User: How can an antibody grip a site that mixes greasy side chains with polar amides and acids, spread over helix, strand and loop? The target is a nuclear transport factor 2 family protein from Microbacteriaceae.

Target: MPSISAALRDLLGATDLTVEDALTRHVADDYRQSTDGTWIDRAAFAAQLTQLRGFVEHIDIEVKGELTQGASYAERHVITVTGRDGSTGSQEVYLFGEIAADGRFAWLEELTRALPTA

Starting Fv: VH: EVQLVQSGAEVKKPGSSVKVSCKASGGSFSNSVFSWVRQAPGQGLEWMGGIGIFFDKANYAQKFQGRVTITADESTSTAYMELSSLRSEDTAVYYCARIDLGSAYGELSWGQGTLVTVSS VL: NFMLTQPHSVSESPGKTVTISCTRSSGSIGDNNLYWYQQRPGSAPTTVIYRDDKRASGVPDRFSGSIDSSSNSASLTISGLKTEDEADYYCQSSEDLMHYAVFGGGTKLTVL

Structure prediction before any mutation:
């Protein structure tokens, strides 16, 4: 079963995969994604991931809920990111999207909220 | 499209403080990094400091360390810059600027500027 | 800890090409992201180039940015100059998280 948390670990986690290989594994060729109302296409997302890999040291994802019904997918999680400079941040994410016929994500919409550090 | 709207012009006495606001609309506030940049009359752009929302971390240029405080309020999508112990040399237009963390599009959006005049 | 040096002014005729340089004093120009801003008189700056060579939204393709490691400099090139390009241009260097930023001194472009 596809999951966004598994995709994110390949995209941003410690991995031997290139950005393009991770994208080919998890998202459709015409993939698009919205974050807080701003849509980007697959090429723009690849560029974002390449830059993020430059300063992300570690990610931790705690899945709070996940649902799949037909082609519809939903997930709520908290992602915590540690940067190479030791900075740490956390974000709560609610996402909804569609799984393509080949099992890859066709598109995602997400809403994010930064969480205070404890 | 991200838009940044700053508070209005201010006239201040030496020794006082000023707090300029920068309200953001559009984009992802939680992924924002805000910078504060000033420009004295006839002079270039000077970076004062910034705040990253995701990492909840403010950084300041050494010249302003101890006099500047940069904060943000996520509930109102607003960043703030407060400069204390004002001198006549602090007369400038103060700009906020915003960029997305990760910089996929990398474009730094600018506010309209806030004129702060320090005079006796 | 480093400076970015720009020429104070450049001028060129409409339709021609101009290049504005931005030289880093210490460390490598390639260590950080490089930005170019345009500021018309009486207006806020606007972004022209981000991340070394990428044009901001709505910027004509006659604007281009480049990095030259051998001279430790960046360049903004404007071809097909128009009178509307007359402005001050600033380079800026910053790391990805914007923990610090350094501006060049600015270059006044005159289109004659």
């Amino acid at each position: 079963m596809p999951s966004i948390s598994a995709a994110l670990r390949d995209l941003l986690g410690a991995t031997d995969l290139t950005v393009e290989d991770a994208l080919t594994r998890h998202v459709a060729d015409d993939y698009r994604q919205s974050t807080d109302g701003t849509w980007i296409d697959r090429a723009a997302f690849a560029a974002q991931l390449t830059q993020l890999r430059g300063f992300v040291e570690h990610i931790d994802i705690e899945v709070k809920g996940e649902l799949t019904q037909g082609a519809s997918y939903a997930e709520r999680h908290v992602i915590t990111v540690t940067g190479r400079d030791g900075s740490t941040g956390s974000q709560e994410v609610y996402l909804f999207g569609e799984i393509a016929a080949d099992g890859r994500f066709a598109w995602l919409e997400e809403l994010t909220r930064a969480l205070p550090t404890a | 499209e991200v838009q940044l709207v700053q508070s209005g012009a201010e006239v201040k006495k030496p020794g006082s403080s000023v707090k300029v606001s920068c309200k953001a609309s559009g984009g992802s506030f939680s992924n924002s990094v805000f910078s504060w940049v000033r420009q004295a009359p006839g002079q270039g752009l000077e970076w004062m400091g910034g705040i990253g929302i995701f990492f909840d971390k403010a950084n300041y240029a050494q010249k302003f360390q101890g006099r500047v405080t940069i904060t943000a309020d996520e509930s109102t999508s607003t960043a703030y810059m407060e400069l204390s112990s004002l001198r006549s040399e602090d007369t400038a237009v103060y700009y906020c600027a915003r960029i997305d963390l990760g910089s996929a599009y990398g474009e730094l959006s600018w506010g309209q500027g806030t004129l702060v005049t320090v005079s006796s | 800890n480093f400076m970015l040096t720009q020429p104070h002014s450049v001028s060129e005729s409409p339709g021609k090409t101009v290049t504005i340089s931005c030289t880093r004093s210490s460390g490598s120009i390639g260590d950080n992201n490089l930005y170019w801003y345009q500021q018309r008189p009486g207006s806020a700056p606007t972004t022209v180039i981000y991340r070394d060579d990428k044009r901001a939204s709505g910027v004509p393709d006659r604007f281009s940015g480049s990095i030259d490691s051998s001279s430790n400099s960046a360049s903004l090139t404007i071809s097909g100059l128009k009178t509307e390009d007359e402005a001050d241009y600033y380079c800026q260097s910053s790391e990805d998280l914007m923990h610090y930023a350094v501006f060049g001194g600015g270059t006044k472009l005159t289109v004659l």

Reply: It has to cover nonpolar surface while giving buried polar groups hydrogen-bond partners. All structures and outcomes here are computed, not measured, with each effect coming from a comparison of predicted interfaces. HC and LC mark the antibody's heavy and light chains, each numbered sequentially.

User: What does HC G106W do?

Reply: The glycine, in CDR-H3, has no consistent target contact. This mutant is predicted to bind better and becomes the baseline. Tryptophan lies against target helix residues Q51 and L52, and the surface it covers probably outweighs two lost contacts, HC L101 with target F55 and HC Y105 with target A44.

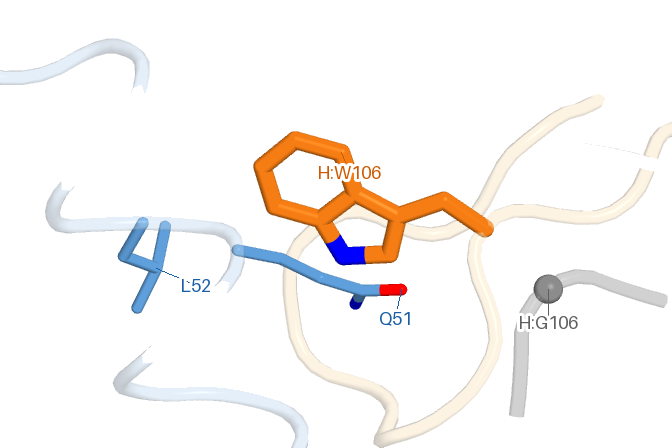
HC G106W beside target Q51 and L52, with the old side chain gray, the new one orange and target residues blue. The close-ups each come from a single predicted structure, whose polar contacts are dashed; some don't hold up in repeat predictions, and the text doesn't count them.

User: And LC D96S?

Reply: This CDR-L3 aspartate rests against target F55. Predicted affinity is far lower with serine, and no reliable pose emerges. The shorter side chain may lose that contact, though this alone hardly explains so large an effect.

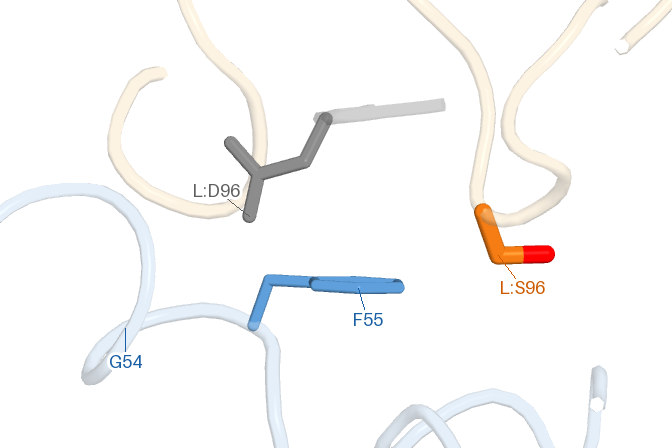
LC D96S overlaid on the baseline pose, near target G54 and F55.

User: What about HC F55W?

Reply: The CDR-H2 phenylalanine lies along target strand residues S87, T88 and G89. Tryptophan is predicted to impair binding severely. The antibody cannot be placed with confidence, so it is only an inference that the larger ring does not fit.

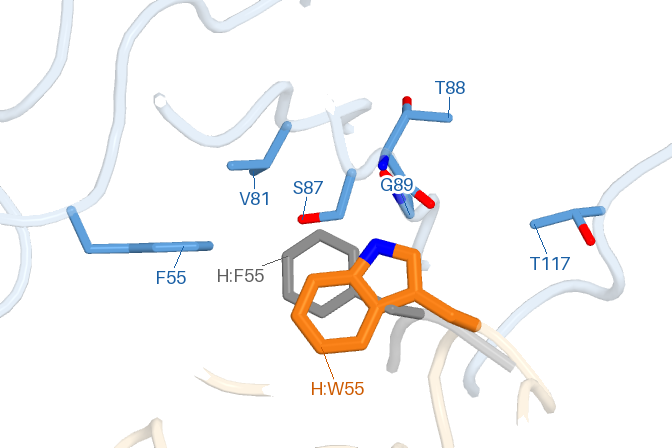
HC F55W overlaid on the baseline pose, near target V81, S87, T88 and G89.

User: Next door, HC F54Q?

Reply: That ring covers target V81, G89, S90 and Q91. The mutant is predicted to bind much worse, and its pose is uncertain. A flexible amide is probably a poor substitute for a flat, nonpolar face on these strands.

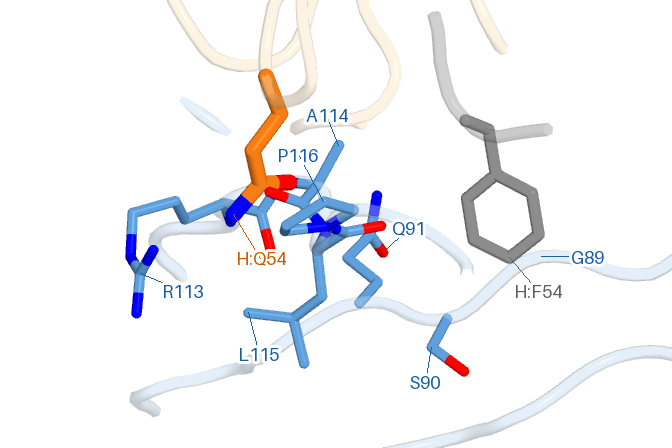
HC F54Q overlaid on the baseline pose, near target G89, S90 and Q91.

User: How does HC D56S + HC A104N + HC W106L fare?

Reply: HC D56 grazes target T117, HC A104 meets target A44, and HC W106 covers target Q51 and L52. Together the changes give far lower predicted affinity. Serine still grazes T117 and asparagine adds target I40, but leucine only brushes Q51. LC R51 and LC L97 also lose their contacts with target Q51 and F55, respectively. Thinner coverage of the helix may be responsible, though no change is isolated.

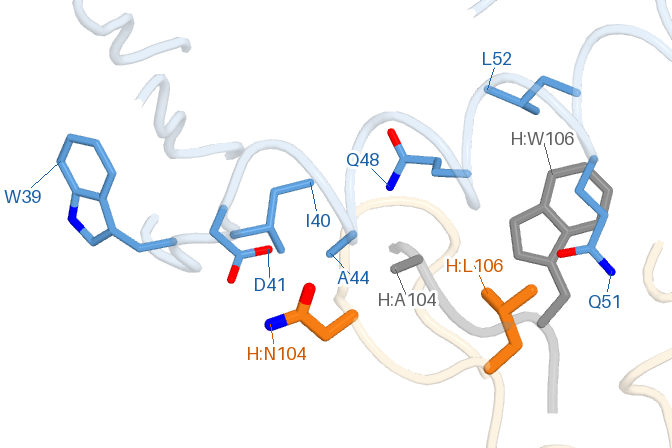
HC A104N + HC W106L with target I40, A44, Q51 and L52.

User: And HC F55L + HC A104V + LC L97N?

Reply: In order, the old residues touch the target's S87 to G89 strand, A44 and F55. This combination is predicted to bind worse. The antibody adopts a different pose: leucine meets target Q51, L52 and F55, with a backbone hydrogen bond to Q51, valine has no lasting partner, and asparagine sits on target T50. With so much rearranged, no single change can be blamed.

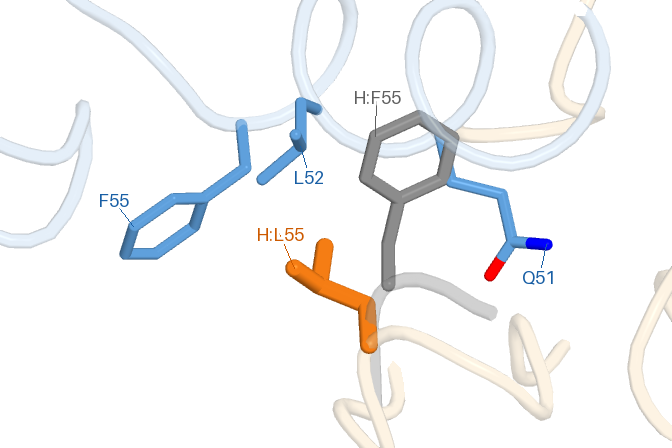
HC F55L near target Q51, L52 and F55, with the baseline overlaid on the mutant's pose.

User: What happens with HC S103P?

Reply: The serine only skims target Q48 and Q51. Proline is predicted to impair binding greatly, leaving no dependable pose. It removes a backbone NH and restricts the chain's geometry, which may distort CDR-H3.

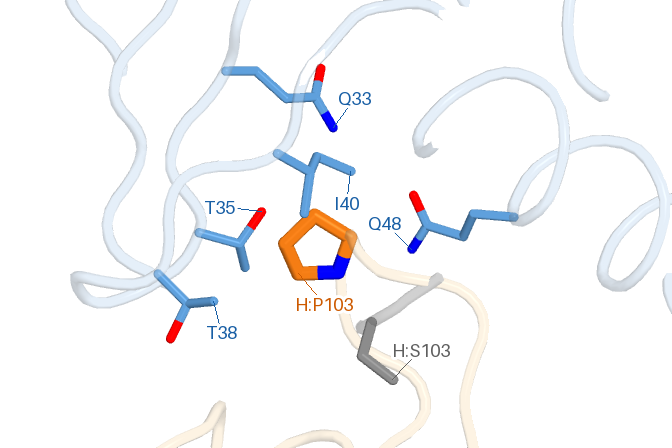
HC S103P overlaid on the baseline pose, near target T38, I40 and Q48.

User: HC S28E + HC I53R + HC L101Q?

Reply: HC S28 hydrogen-bonds to target D36, HC I53 brushes target A114, and the HC L101 backbone bonds to target Q48. Predicted affinity is much lower, with no trustworthy placement. Glutamate could repel target D36, but either other change might matter too.

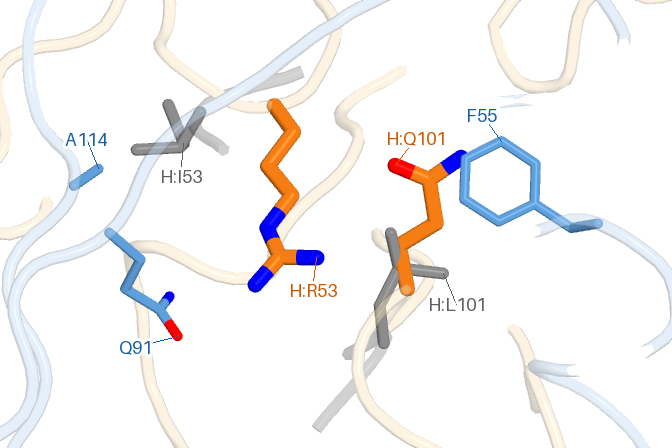
HC I53R + HC L101Q overlaid on the baseline pose, near target F55, Q91 and A114.

User: What does HC N31H do?

Reply: This CDR-H1 asparagine hydrogen-bonds to target Q91. With histidine, the antibody is predicted to bind far worse and finds no convincing pose. The bulkier ring may be unable to reproduce the amide's bonding geometry.

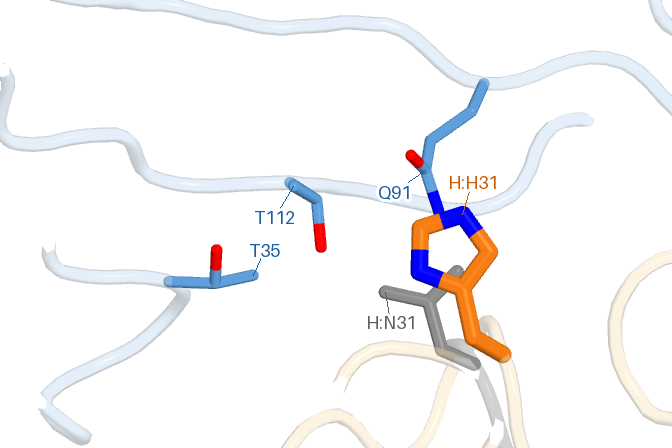
HC N31H overlaid on the baseline pose, near target T35, Q91 and T112.

User: How about HC A104P + HC W106L + LC H99S?

Reply: The alanine touches target A44, the tryptophan covers target Q51 and L52, and the histidine hydrogen-bonds to target D85. Predicted affinity is lower. Proline contacts target I40, A44 and Q48, and HC E74 gains contacts with target R113 and the A114 backbone. However, leucine reaches only Q51, serine loses the D85 bond, and LC R51 leaves Q51. The losses plausibly outweigh the gains.

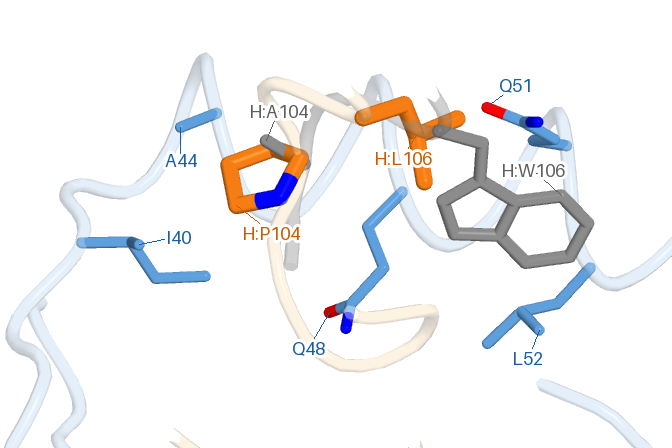
HC A104P + HC W106L with target I40, A44, Q48, Q51 and L52.

User: And HC A104P + LC L97I + LC M98S?

Reply: HC A104 sits on target A44 and LC L97 on target F55, while LC M98 has no regular partner. The set is predicted to impair binding severely, and the pose is unresolved. Altered loop shapes are a possible cause, but the contacts do not settle it.

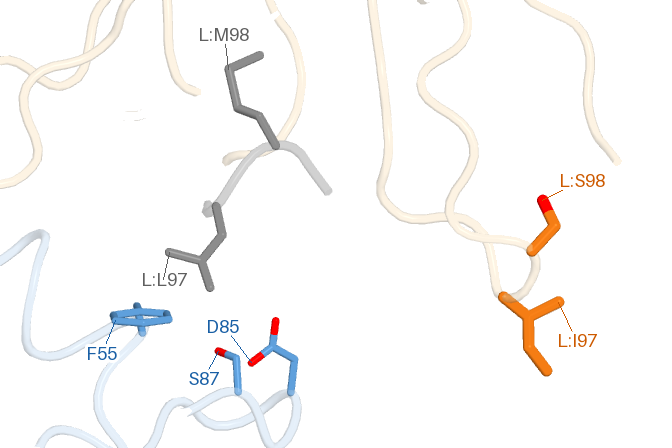
LC L97I + LC M98S overlaid on the baseline pose, near target F55, D85 and S87.

User: What about HC W106Q alone?

Reply: Tryptophan spans target Q51 and L52. The glutamine mutant is predicted to bind much worse. It touches and hydrogen-bonds to Q51 but misses L52, while HC S30 loses target R113 and LC R51 loses target Q51. Apparently a hydrogen bond cannot replace the broad ring, the only side chain tried here that reaches L52.

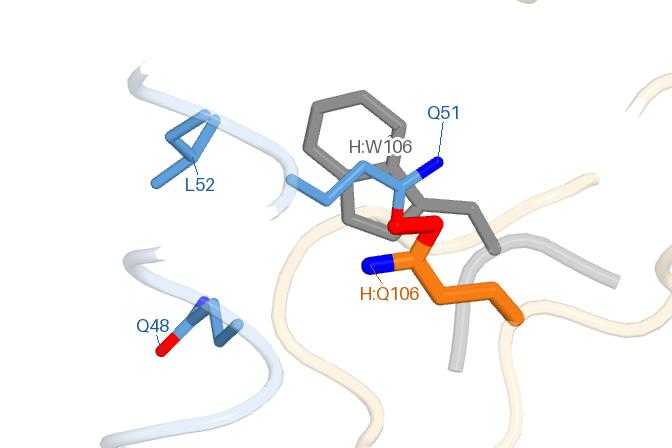
HC W106Q with target Q48, Q51 and L52.

User: HC D56V + LC R51Y + LC H99Y?

Reply: The aspartate grazes target T117, the arginine leans on target Q51, and the histidine bonds to target D85. This mutant is predicted to improve binding, so all three changes join the baseline. The new side chains touch little, with only LC Y51 brushing Q51. Elsewhere, HC K57 gains a salt bridge to target D85, the HC S103 backbone bonds to target Q48, and HC F55 trades target G89 for V81. The benefit may be indirect and cannot be assigned to one change.

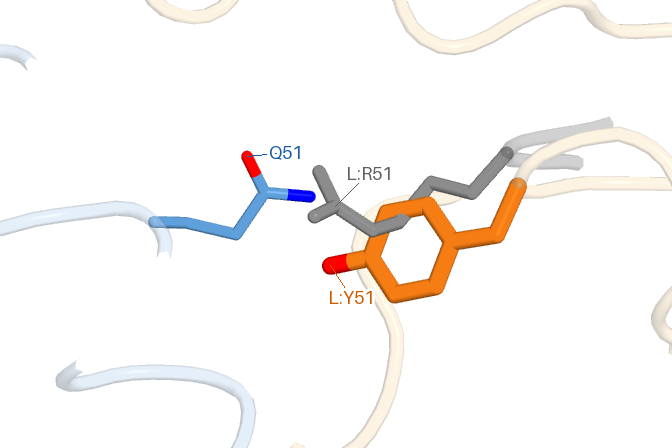
LC R51Y near target Q51, with the preceding design overlaid on the mutant's pose.

User: And LC N33L?

Reply: This CDR-L1 asparagine makes no persistent contact. Predicted affinity is higher with leucine, which is carried forward. It settles against target Q51, HC Y105 gains target A44 and A47, and LC Y51 hydrogen-bonds to the A47 backbone. A nonpolar side chain here probably helps seat the neighboring loops on the helix.

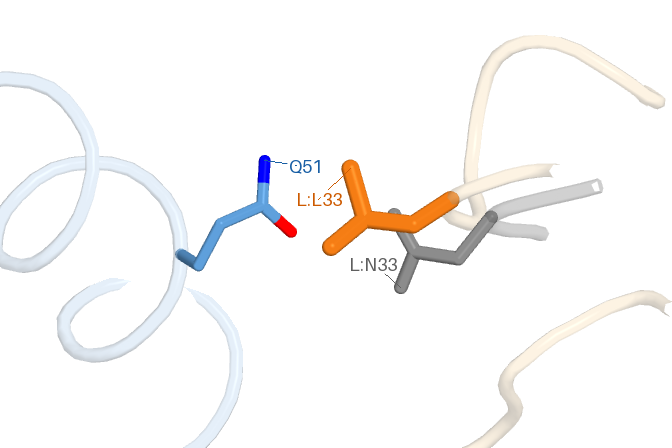
LC N33L beside target Q51.

User: Which design is best overall?

Reply: The one carrying HC D56V + HC G106W + LC N33L + LC R51Y + LC H99Y. It is predicted to bind far better than the start, with a confidently modelled interface.

Its sequence: VH: EVQLVQSGAEVKKPGSSVKVSCKASGGSFSNSVFSWVRQAPGQGLEWMGGIGIFFVKANYAQKFQGRVTITADESTSTAYMELSSLRSEDTAVYYCARIDLGSAYWELSWGQGTLVTVSS VL: NFMLTQPHSVSESPGKTVTISCTRSSGSIGDNLLYWYQQRPGSAPTTVIYYDDKRASGVPDRFSGSIDSSSNSASLTISGLKTEDEADYYCQSSEDLMYYAVFGGGTKLTVL

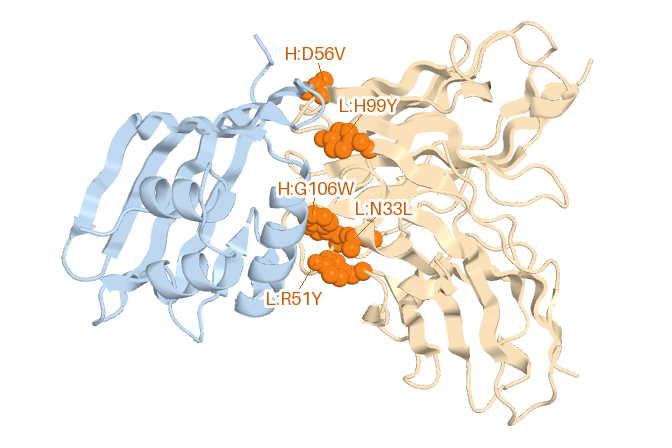
The final complex, with the target pale blue, the antibody pale orange and side chains that differ from the start as orange spheres.

User: So what does this target want from a binder?

Reply: The predictions favor phenylalanines at HC 54 and 55 over the target's strands, tryptophan at HC 106 across target Q51 and L52, and leucine at LC 33 beside Q51. Small polar residues HC S28, S30 and N31 supply hydrogen bonds to target D36, Q91 and T112. The CDR-H3 backbone engages target Q48, HC K57 pairs with target D85, and LC D96 and L97 cover target F55. HC V56, LC Y51 and LC Y99 are supported only as a group.

The predictions argue against glutamine at HC 54 or 106, tryptophan at HC 55, histidine at HC 31, proline at HC 103 and serine at LC 96.